Scientist: The target is an NlpC/P60 domain-containing protein from Mycobacteroides, possibly one domain of a longer chain. The binder is a 93-residue minibinder. These are the starting sequences.
Target: MASIGNELRRVANELIARGTPFAHGGGGIEGPSRGVVDGGSPADRAGDYLKEGFDAGSLAQYVIHKVFGVKIPRTTFEQRRFGTIVAGPDAGDLVYPAAYGGGYATVFLGDGTVLAATRSGELIRTEPFTPVPTNEYVRVVNR
Binder: MYEELIKEVEEASKKGDKKAVLKLILILVRADSEAGYGFFNPENRKLIDELTLEEVDEVAEEVKKEYGFSEYHREVIDVVAKILKEEIEEARR

Predicted starting complex, target first:
Amino acid sequence: MASIGNELRRVANELIARGTPFAHGGGGIEGPSRGVVDGGSPADRAGDYLKEGFDAGSLAQYVIHKVFGVKIPRTTFEQRRFGTIVAGPDAGDLVYPAAYGGGYATVFLGDGTVLAATRSGELIRTEPFTPVPTNEYVRVVNR
Amino acid sequence: MYEELIKEVEEASKKGDKKAVLKLILILVRADSEAGYGFFNPENRKLIDELTLEEVDEVAEEVKKEYGFSEYHREVIDVVAKILKEEIEEARR
């Protein structure tokens, strides 16, 4: 039987292999979708409304739904209050760096990496997990 | 480019202009989560926590009117305003 961490990494690797981009306002539990028009913002200049992708909130929505069958709220702000703060991350927990005030999160993959949808103009990618004392870790699925 | 808005948040924060701080942060947050979220730092949060719930709603409605280009943007503004009001109440208890 595949572990939760293996399933999360499989989903992450599929998104990365397809070249899935960041798209402001795009994505959801069903997969990547077009971003929204934002009236002359950096997202508009990057063409996010023409890309089929995710932002940080919808990436978490997609991955958690795909692996756990649970629909979490659309935004990282809501996800932070929906879940439970935990002492350290396990696979599937959300990582909230203190620098972003709860408004940005990544998905912990269980192998010392996180899955990130960071900014317009970039692709969805994995990054090394950095255990900073000021991080918040939020568990959005009971298990 | 949001560089001018970022400078305006810093100036408003130095002046203690709590409505301006909230307005500018909401504009940044609804548009690009990375650019706006760094301004929920402790100093700005103290200013926001001094607002009444009615003032938070007033500022959120103003931002939606000027920058609520889509249903998504208006929903993000509403979500952040709701959470801030909850946290303002929690901080006062």
What does the site look like?

Colleague: It is a mixed surface. At one end, the target's Asp38 lies near His24, Gly25 and Val36. Elsewhere there are aromatic rings, Phe77, Tyr100 and Tyr104, and several positive charges, Arg80, Arg81 and Arg119. The binder covers it mainly with helices 2, 3 and 6. Nothing here is measured: the structures and all effects on binding are model predictions.

Scientist: The first trial pairs Asp32Asn, in a loop, with Tyr72Asp, on helix 6. Asp32 only grazes the target's His24, while Tyr72 lies against Gly25 and Val36. Tighter or looser binding after these mutations?

Colleague: Looser, by prediction, so the working design stays as it is. Asn32 now rests on His24, but Asp72 scarcely reaches Val36. A likely reason is that a small, charged side chain can't replace an aromatic ring beside valine.

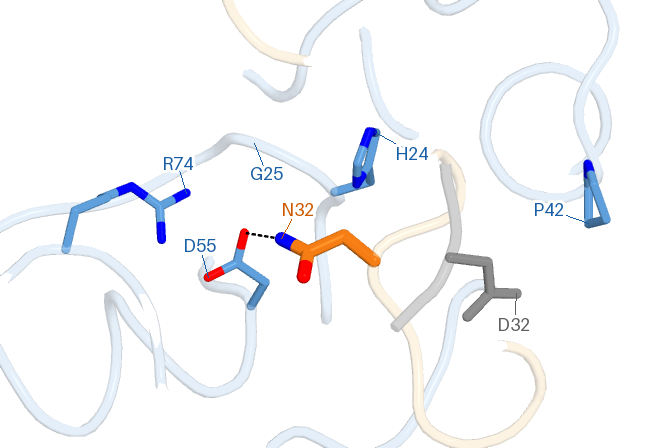
Asp32Asn in close-up, with the old side chain gray, the new one orange and the target's His24, Gly25, Pro42, Asp55 and Arg74 blue. Dashes in these pictures mark polar contacts in a single prediction; the text goes by what most predictions agree on, which may be fewer bonds.

Scientist: Next, on helix 6, come His73Val and Glu87Tyr. His73 hydrogen-bonds to the target's His24 and Asp38; Glu87 forms salt bridges with Arg80 and Arg81. Are these mutations harmful or helpful?

Colleague: Harmful, the model suggests, and neither is kept. Val73 still touches Asp38 but without hydrogen bonds, and Tyr87 hydrogen-bonds to Arg80 and lies on Arg81. Probably the polar and charged partners here miss what valine and tyrosine can't offer, though the trial doesn't separate the two.

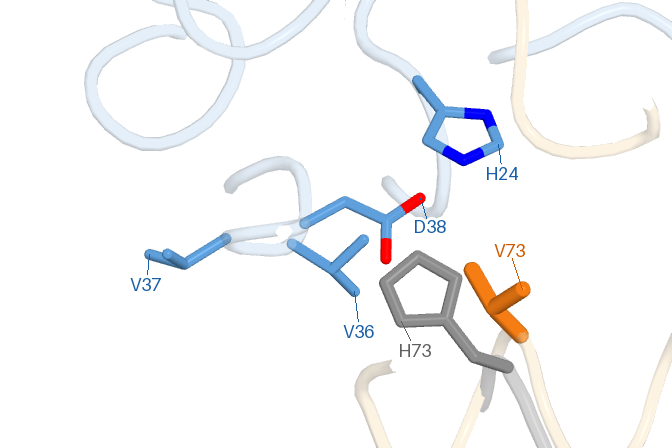
His73Val in close-up, with the target's His24, Val36, Val37 and Asp38.

Scientist: Then Ala31Val on helix 2 with Glu86Met on helix 6. Ala31 brushes the target's His24 and Asp38, and Glu86 has a salt bridge with Arg81. Would this pair disrupt binding to the target?

Colleague: No, predicted binding looks undisturbed, and with no gain the working design is unchanged. Val31 touches Asp38 and Ser41, while Met86 lies along Arg81. Perhaps the added greasy contact offsets the lost charge pairing.

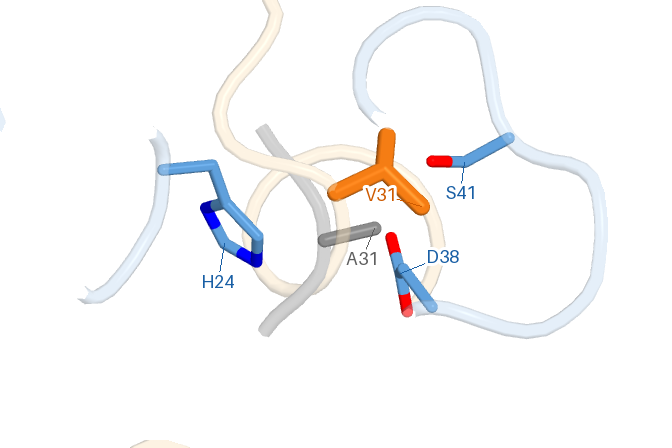
Ala31Val in close-up, with the target's His24, Asp38 and Ser41.

Scientist: Two helix 3 mutations follow, Glu34Arg and Phe40Tyr. Glu34 bonds to the target's Tyr100 and pairs with Arg119; Phe40 sits on Phe77 and Gly101. If we introduced both, should we expect the binder to improve?

Colleague: Yes, improvement is expected, and both are carried forward. The modelled pose shifts: Arg34 lies across Tyr100, Tyr104 and Thr118, while Tyr40 has no steady contact. Arginine's length may let it cover more of the tyrosines, but the lost salt bridge makes the gain surprising, and credit can't be divided.

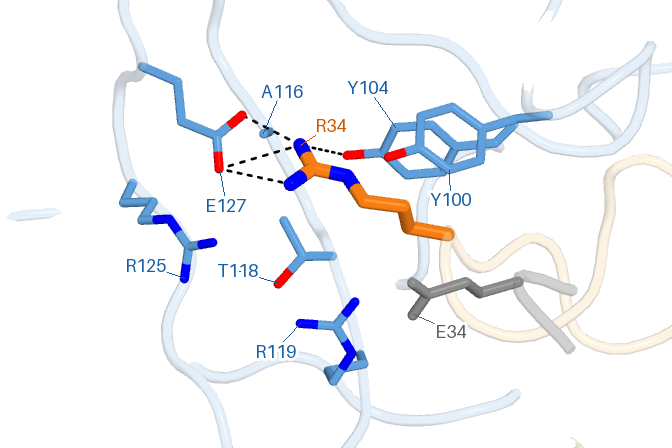
Glu34Arg in close-up, with the target's Tyr100, Tyr104, Ala116, Thr118, Arg119, Arg125 and Glu127.

Scientist: On that new working design, the trial is Phe69Tyr, in a loop, and Glu90Gln, on helix 6. Phe69 touches the target's Asp38 and Gly39, and Glu90 pairs with Arg81. Could you be kind and say whether the binder then attaches to the target better than before?

Colleague: Yes, it is predicted to attach better, and both mutations stay. Tyr69 keeps the same two neighbors; Gln90 touches nothing steadily. Tyrosine's hydroxyl may suit the polar surroundings better than bare phenylalanine. Elsewhere, Arg34 gains contact with Arg119 and a backbone bond with Gly103.

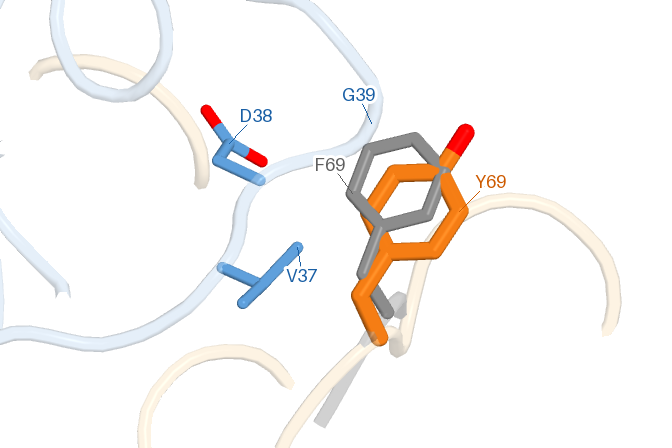
Phe69Tyr in close-up, with the target's Val37, Asp38 and Gly39.

Scientist: Now helix 3 again: Arg34Asp and Tyr40Phe. Arg34 covers the target's Tyr100, Tyr104 and Arg119 and bonds to Thr118's backbone; Tyr40 sits on Gly101. Tighter or looser binding?

Colleague: Looser, the model says, and the working design keeps Arg34 and Tyr40. Asp34 does pair with Arg119, but leaves both tyrosines, and Phe40 loses Gly101. Aspartate is probably too short to replace arginine's coverage, even with the favorable charge.

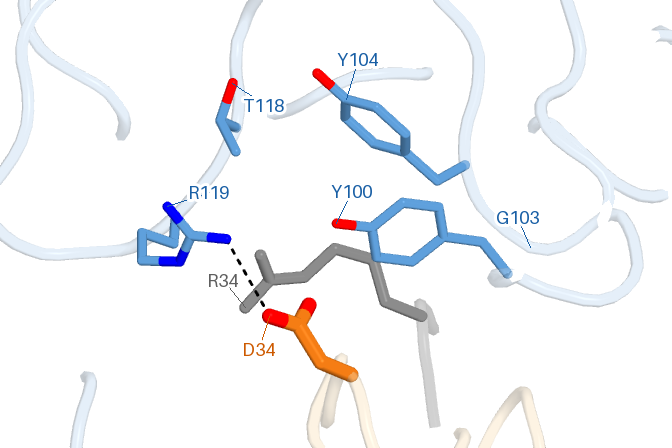
Arg34Asp in close-up, with the target's Tyr100, Gly103, Tyr104, Thr118 and Arg119.

Scientist: Arg30Tyr on helix 2 comes with Tyr69Trp in the loop. Arg30 forms a salt bridge with the target's Asp38, and Tyr69 touches Asp38 and Gly39. Harmful or helpful?

Colleague: Strongly harmful, by prediction, so neither is adopted. Trp69 keeps its neighbors, but Tyr30 has only a backbone bond to His24, and the pose shifts. Losing the positive charge opposite Asp38 is a plausible cause, though tryptophan's bulk may share the blame.

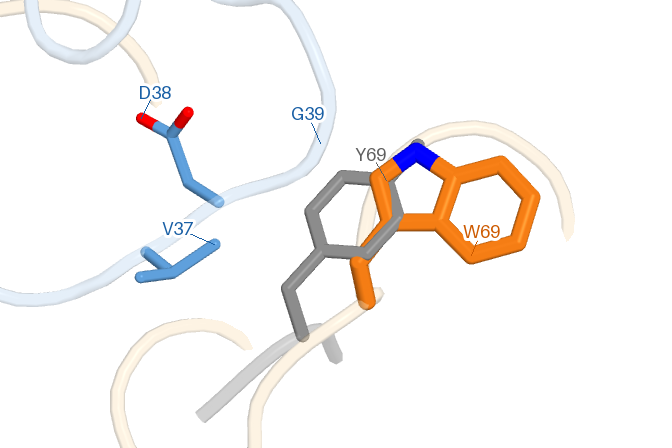
Tyr69Trp in close-up, with the target's Val37, Asp38 and Gly39.

Scientist: Arg34Lys is tried with Glu75Ile on helix 6. Arg34's contacts are as before; Glu75 lies on the target's Arg74, with Glu78's like charge nearby. Would these mutations disrupt binding to the target?

Colleague: Yes, predicted binding is disrupted, and the working design stands. Lys34 still reaches Tyr100 and Tyr104 but loses its hold on Arg119 and its hydrogen bonds, while Ile75 touches nothing steadily. Positive charge alone seems not to substitute for arginine's larger end group.

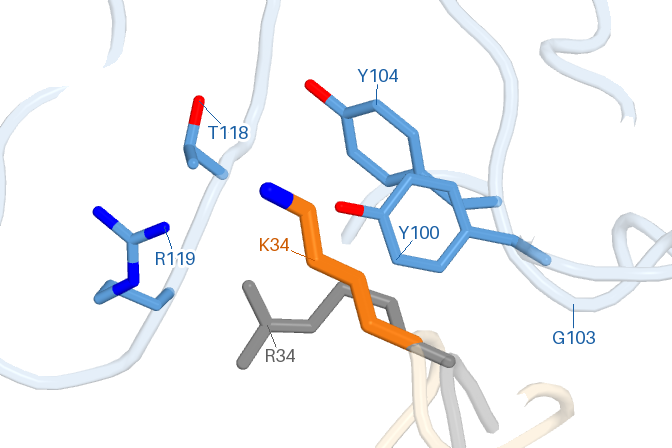
Arg34Lys in close-up, with the target's Tyr100, Gly103, Tyr104, Thr118 and Arg119.

Scientist: Arg34Glu and Tyr69Phe bring back two starting residues. At present Arg34 spans the target's Tyr100, Tyr104 and Arg119, and Tyr69 touches Asp38 and Gly39. If we introduced them, should we expect the binder to improve?

Colleague: No, expect a steep decline, with nothing carried forward. In the shifted pose, Glu34 only grazes Tyr100, Phe69 loses both neighbors, and Arg30's salt bridge with Asp38 breaks. Glutamate's charge ought to suit Arg119, yet they don't pair, so the shift itself may be the larger problem.

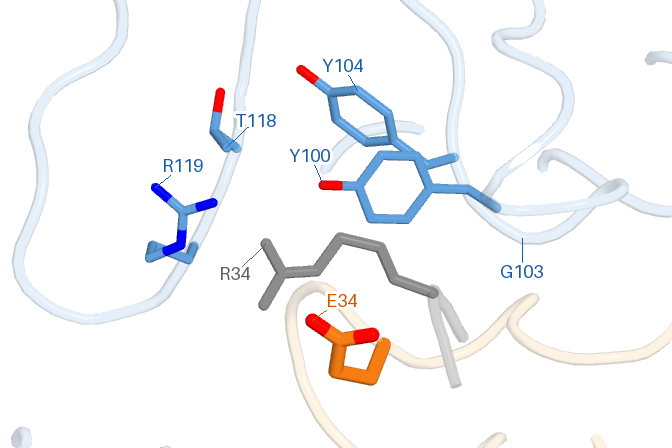
Arg34Glu in close-up, with the target's Tyr100, Gly103, Tyr104, Thr118 and Arg119.

Scientist: Tyr2Leu on helix 1 joins His73Glu on helix 6. Tyr2 rests on the target's Pro42; His73 bonds to His24 and Asp38 and also touches Val36. Could you say whether the binder attaches better than before?

Colleague: No, it is predicted to attach much less well, and both are dropped. Leu2 loses Pro42, and Glu73 keeps its bond to His24 but sits near Asp38. Two negative charges that close probably repel, though the missing tyrosine may matter too.

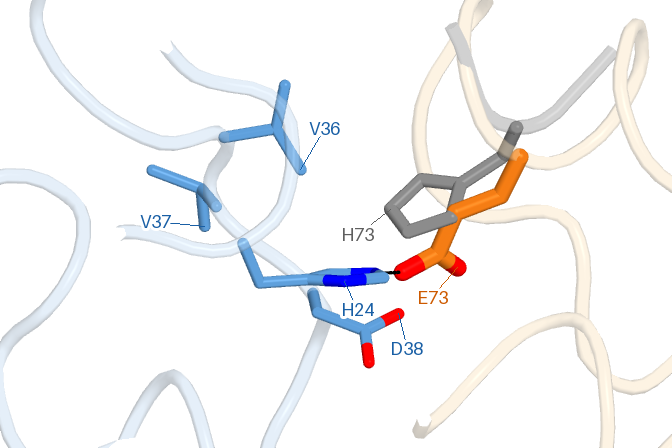
His73Glu in close-up, with the target's His24, Val36, Val37 and Asp38.

Scientist: Val80Ala and Ile83Arg both fall on helix 6. Val80 lies on the target's Phe77, and Ile83 on Phe77 and Arg81. Tighter or looser?

Colleague: Much looser, according to the model, so Val80 and Ile83 remain. Ala80 still meets Phe77, but Arg83 leaves that ring and crowds Arg81. Placing like charges together, in place of a greasy contact, is the likelier fault.

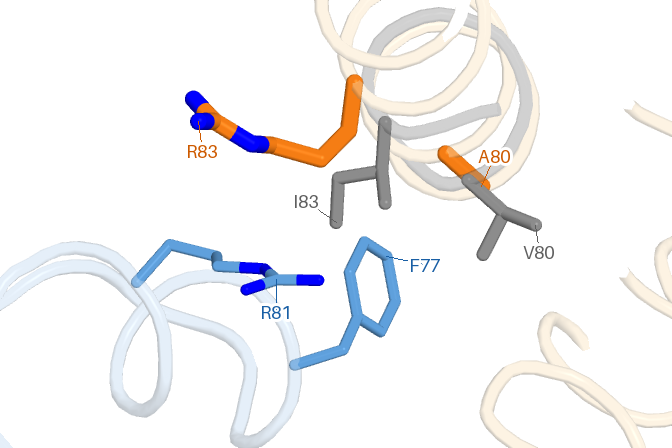
Ile83Arg and Val80Ala in close-up, with the target's Phe77 and Arg81.

Scientist: Ser33Tyr on helix 3 is paired with His73Arg. Ser33 touches the target's Phe77 and Gly103 and bonds to Gly103's backbone, while His73 bonds to His24 and Asp38. Harmful or helpful?

Colleague: Very harmful, by prediction, and the working design is untouched. Tyr33 moves onto Arg119, and Arg34 loses Tyr104. Arg73 does pair with Asp38, so the trouble may lie in tyrosine being too large for serine's place.

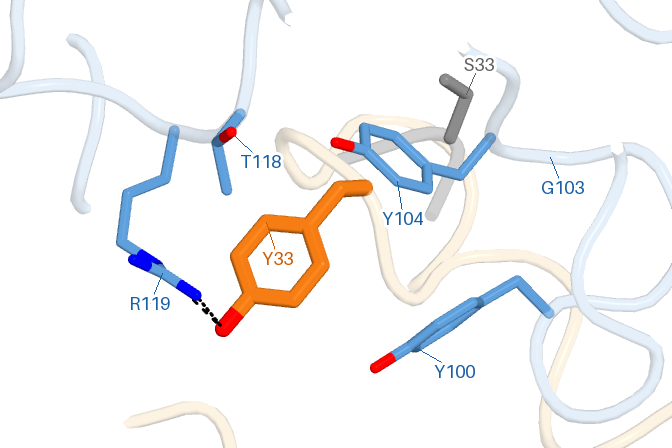
Ser33Tyr in close-up, with the old binder laid onto the new pose beside the target's Tyr100, Gly103, Tyr104, Thr118 and Arg119.

Scientist: Ser70Thr, in the loop, and Tyr72Phe, on helix 6, are small changes. Ser70 touches the target's Val36; Tyr72 touches Gly25, Val36 and Arg74 and bonds to Asp55. Would they disrupt binding?

Colleague: Yes, badly, in the model's view, and neither is retained. Thr70 barely meets Val36 and Val37; Phe72 keeps Gly25 and Arg74 but loses Val36 and Asp55. Phenylalanine has no hydroxyl to bond with Asp55, which may explain part of the drop.

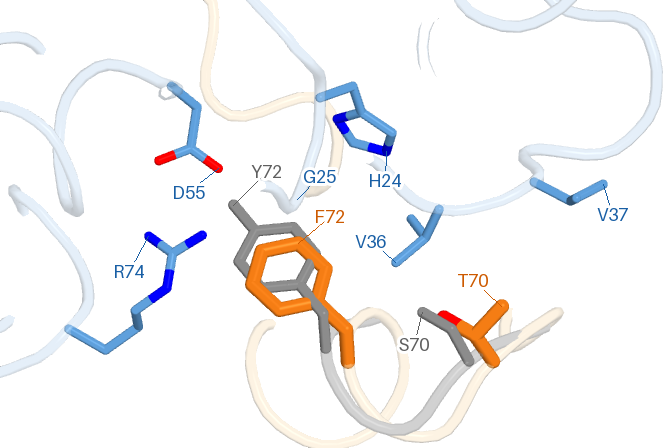
Tyr72Phe and Ser70Thr in close-up, with the target's His24, Gly25, Val36, Val37, Asp55 and Arg74.

Scientist: Arg34Ile is tried with Glu86Thr. Arg34 again covers the target's Tyr100, Tyr104 and Arg119, and Glu86 pairs with Arg81. Should we expect improvement?

Colleague: No, expect a decline; the working design stays put. Ile34 still meets Tyr100, Tyr104 and Thr118, but not Arg119, and Thr86 touches nothing steadily. Isoleucine's side chain can't hydrogen-bond, so greasy contact alone is probably not enough.

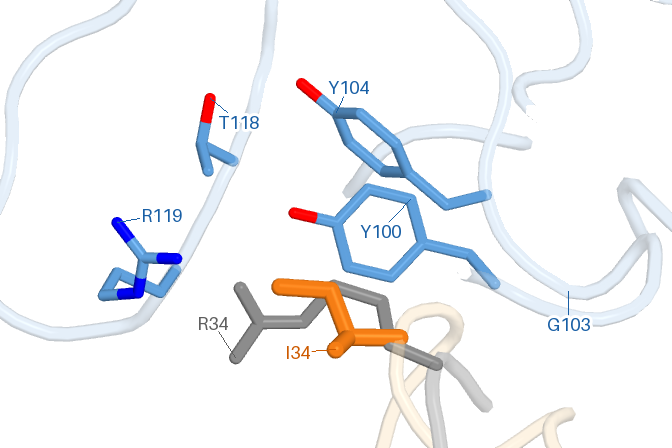
Arg34Ile in close-up, with the target's Tyr100, Gly103, Tyr104, Thr118 and Arg119.

Scientist: Tyr69Asn in the loop goes with Val79Leu on helix 6. Tyr69 touches the target's Asp38 and Gly39, and Val79 touches Glu78. Does the binder attach better than before?

Colleague: No, far less well, by prediction, so both are rejected. Leu79 adds Thr75 to Glu78, but Asn69 only grazes Asp38. Asparagine's small side chain likely can't cover what the tyrosine ring does.

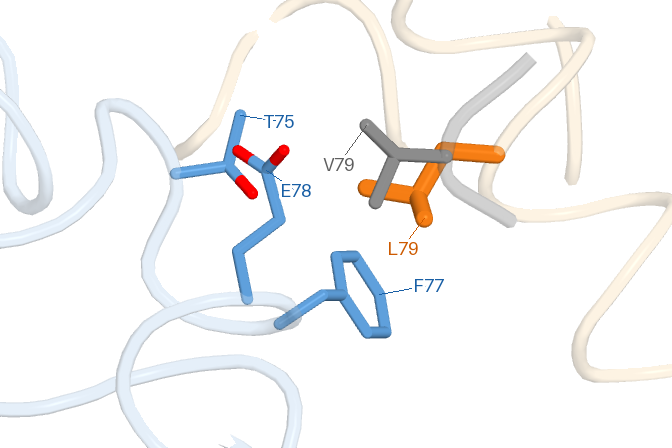
Val79Leu in close-up, with the target's Thr75, Phe77 and Glu78.

Scientist: Glu75Gln and Glu86Met are both on helix 6. Glu75 lies on the target's Arg74, and Glu86 pairs with Arg81. Tighter or looser?

Colleague: Much looser, the model predicts, and both glutamates stay. Neither new residue holds a steady contact, and the pose shifts. The contacts don't settle why: Glu86Met looked neutral earlier, beside a different partner and in the starting design.

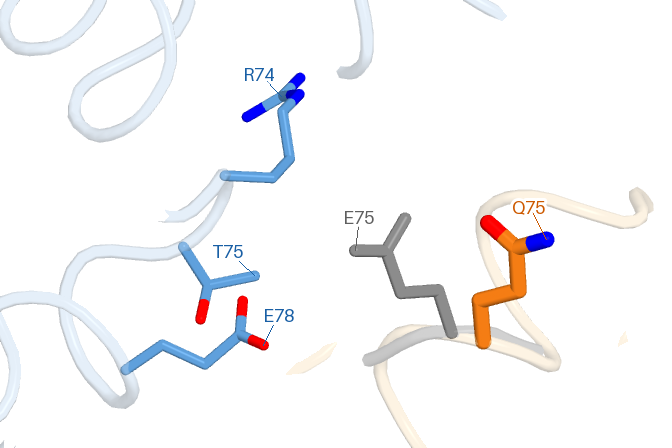
Glu75Gln in close-up, with the target's Arg74, Thr75 and Glu78.

Scientist: Ala35Phe and Tyr37His are on helix 3. Ala35 has no steady contact, and Tyr37 just brushes the target's Ala99 and Tyr100. Harmful or helpful?

Colleague: Helpful, by prediction, and both join the working design. Phe35 still touches nothing steadily, while His37 lies on Tyr100, with a backbone-to-backbone bond there too. Histidine's smaller ring may allow the closer fit, but Phe35's share is unknown.

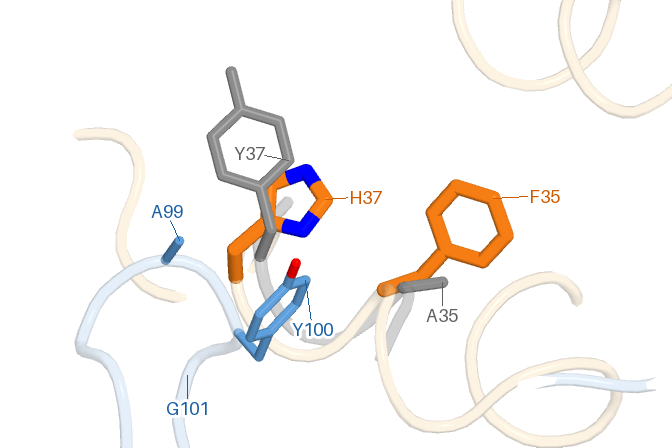
Tyr37His and Ala35Phe in close-up, with the target's Ala99, Tyr100 and Gly101.

Scientist: So where does the working design end up?

Colleague: This is the overall best, predicted to bind far better than the start. It carries Glu34Arg, Ala35Phe, Tyr37His, Phe40Tyr, Phe69Tyr and Glu90Gln.
Final binder: MYEELIKEVEEASKKGDKKAVLKLILILVRADSRFGHGFYNPENRKLIDELTLEEVDEVAEEVKKEYGYSEYHREVIDVVAKILKEEIEQARR

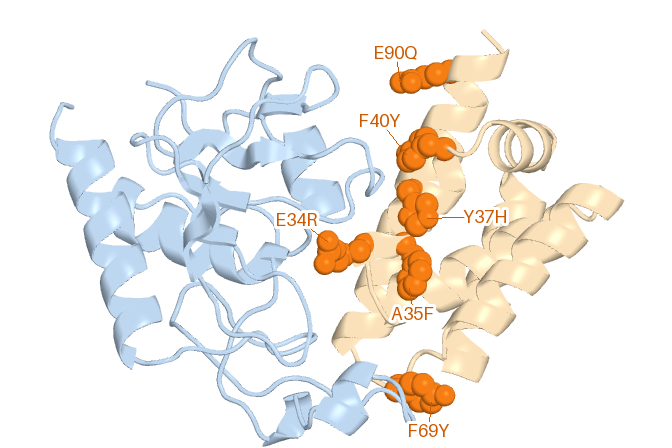
The whole final complex, with the target pale blue, the binder pale orange and the side chains that differ from the start as orange spheres.

Scientist: What does this target want from a binder?

Colleague: Around the target's Asp38, the predictions favor Arg30 for charge, His73 for hydrogen bonds and Tyr69 for an aromatic ring with a hydroxyl. Valine, glutamate and arginine all fare worse at 73, as do phenylalanine, tryptophan and asparagine at 69. Tyr72 also seems to need both ring and hydroxyl.

Over Tyr100 and Tyr104, position 34 favors arginine: aspartate, glutamate, lysine and isoleucine all lose ground, despite Arg119's like charge nearby. Small Ser33 fits beside Gly103, and His37 suits Tyr100.

Facing Phe77, keep Val80 and Ile83 greasy. Facing Arg81, Glu86 and Glu87 look worth keeping, though the evidence at 86 is mixed; Gln90 is tolerated. Avoid negative charge near Asp38, extra positive charge near Arg81 and bulk at 33. Every trial pairs two mutations, so each of these lessons is a lean, not a proof.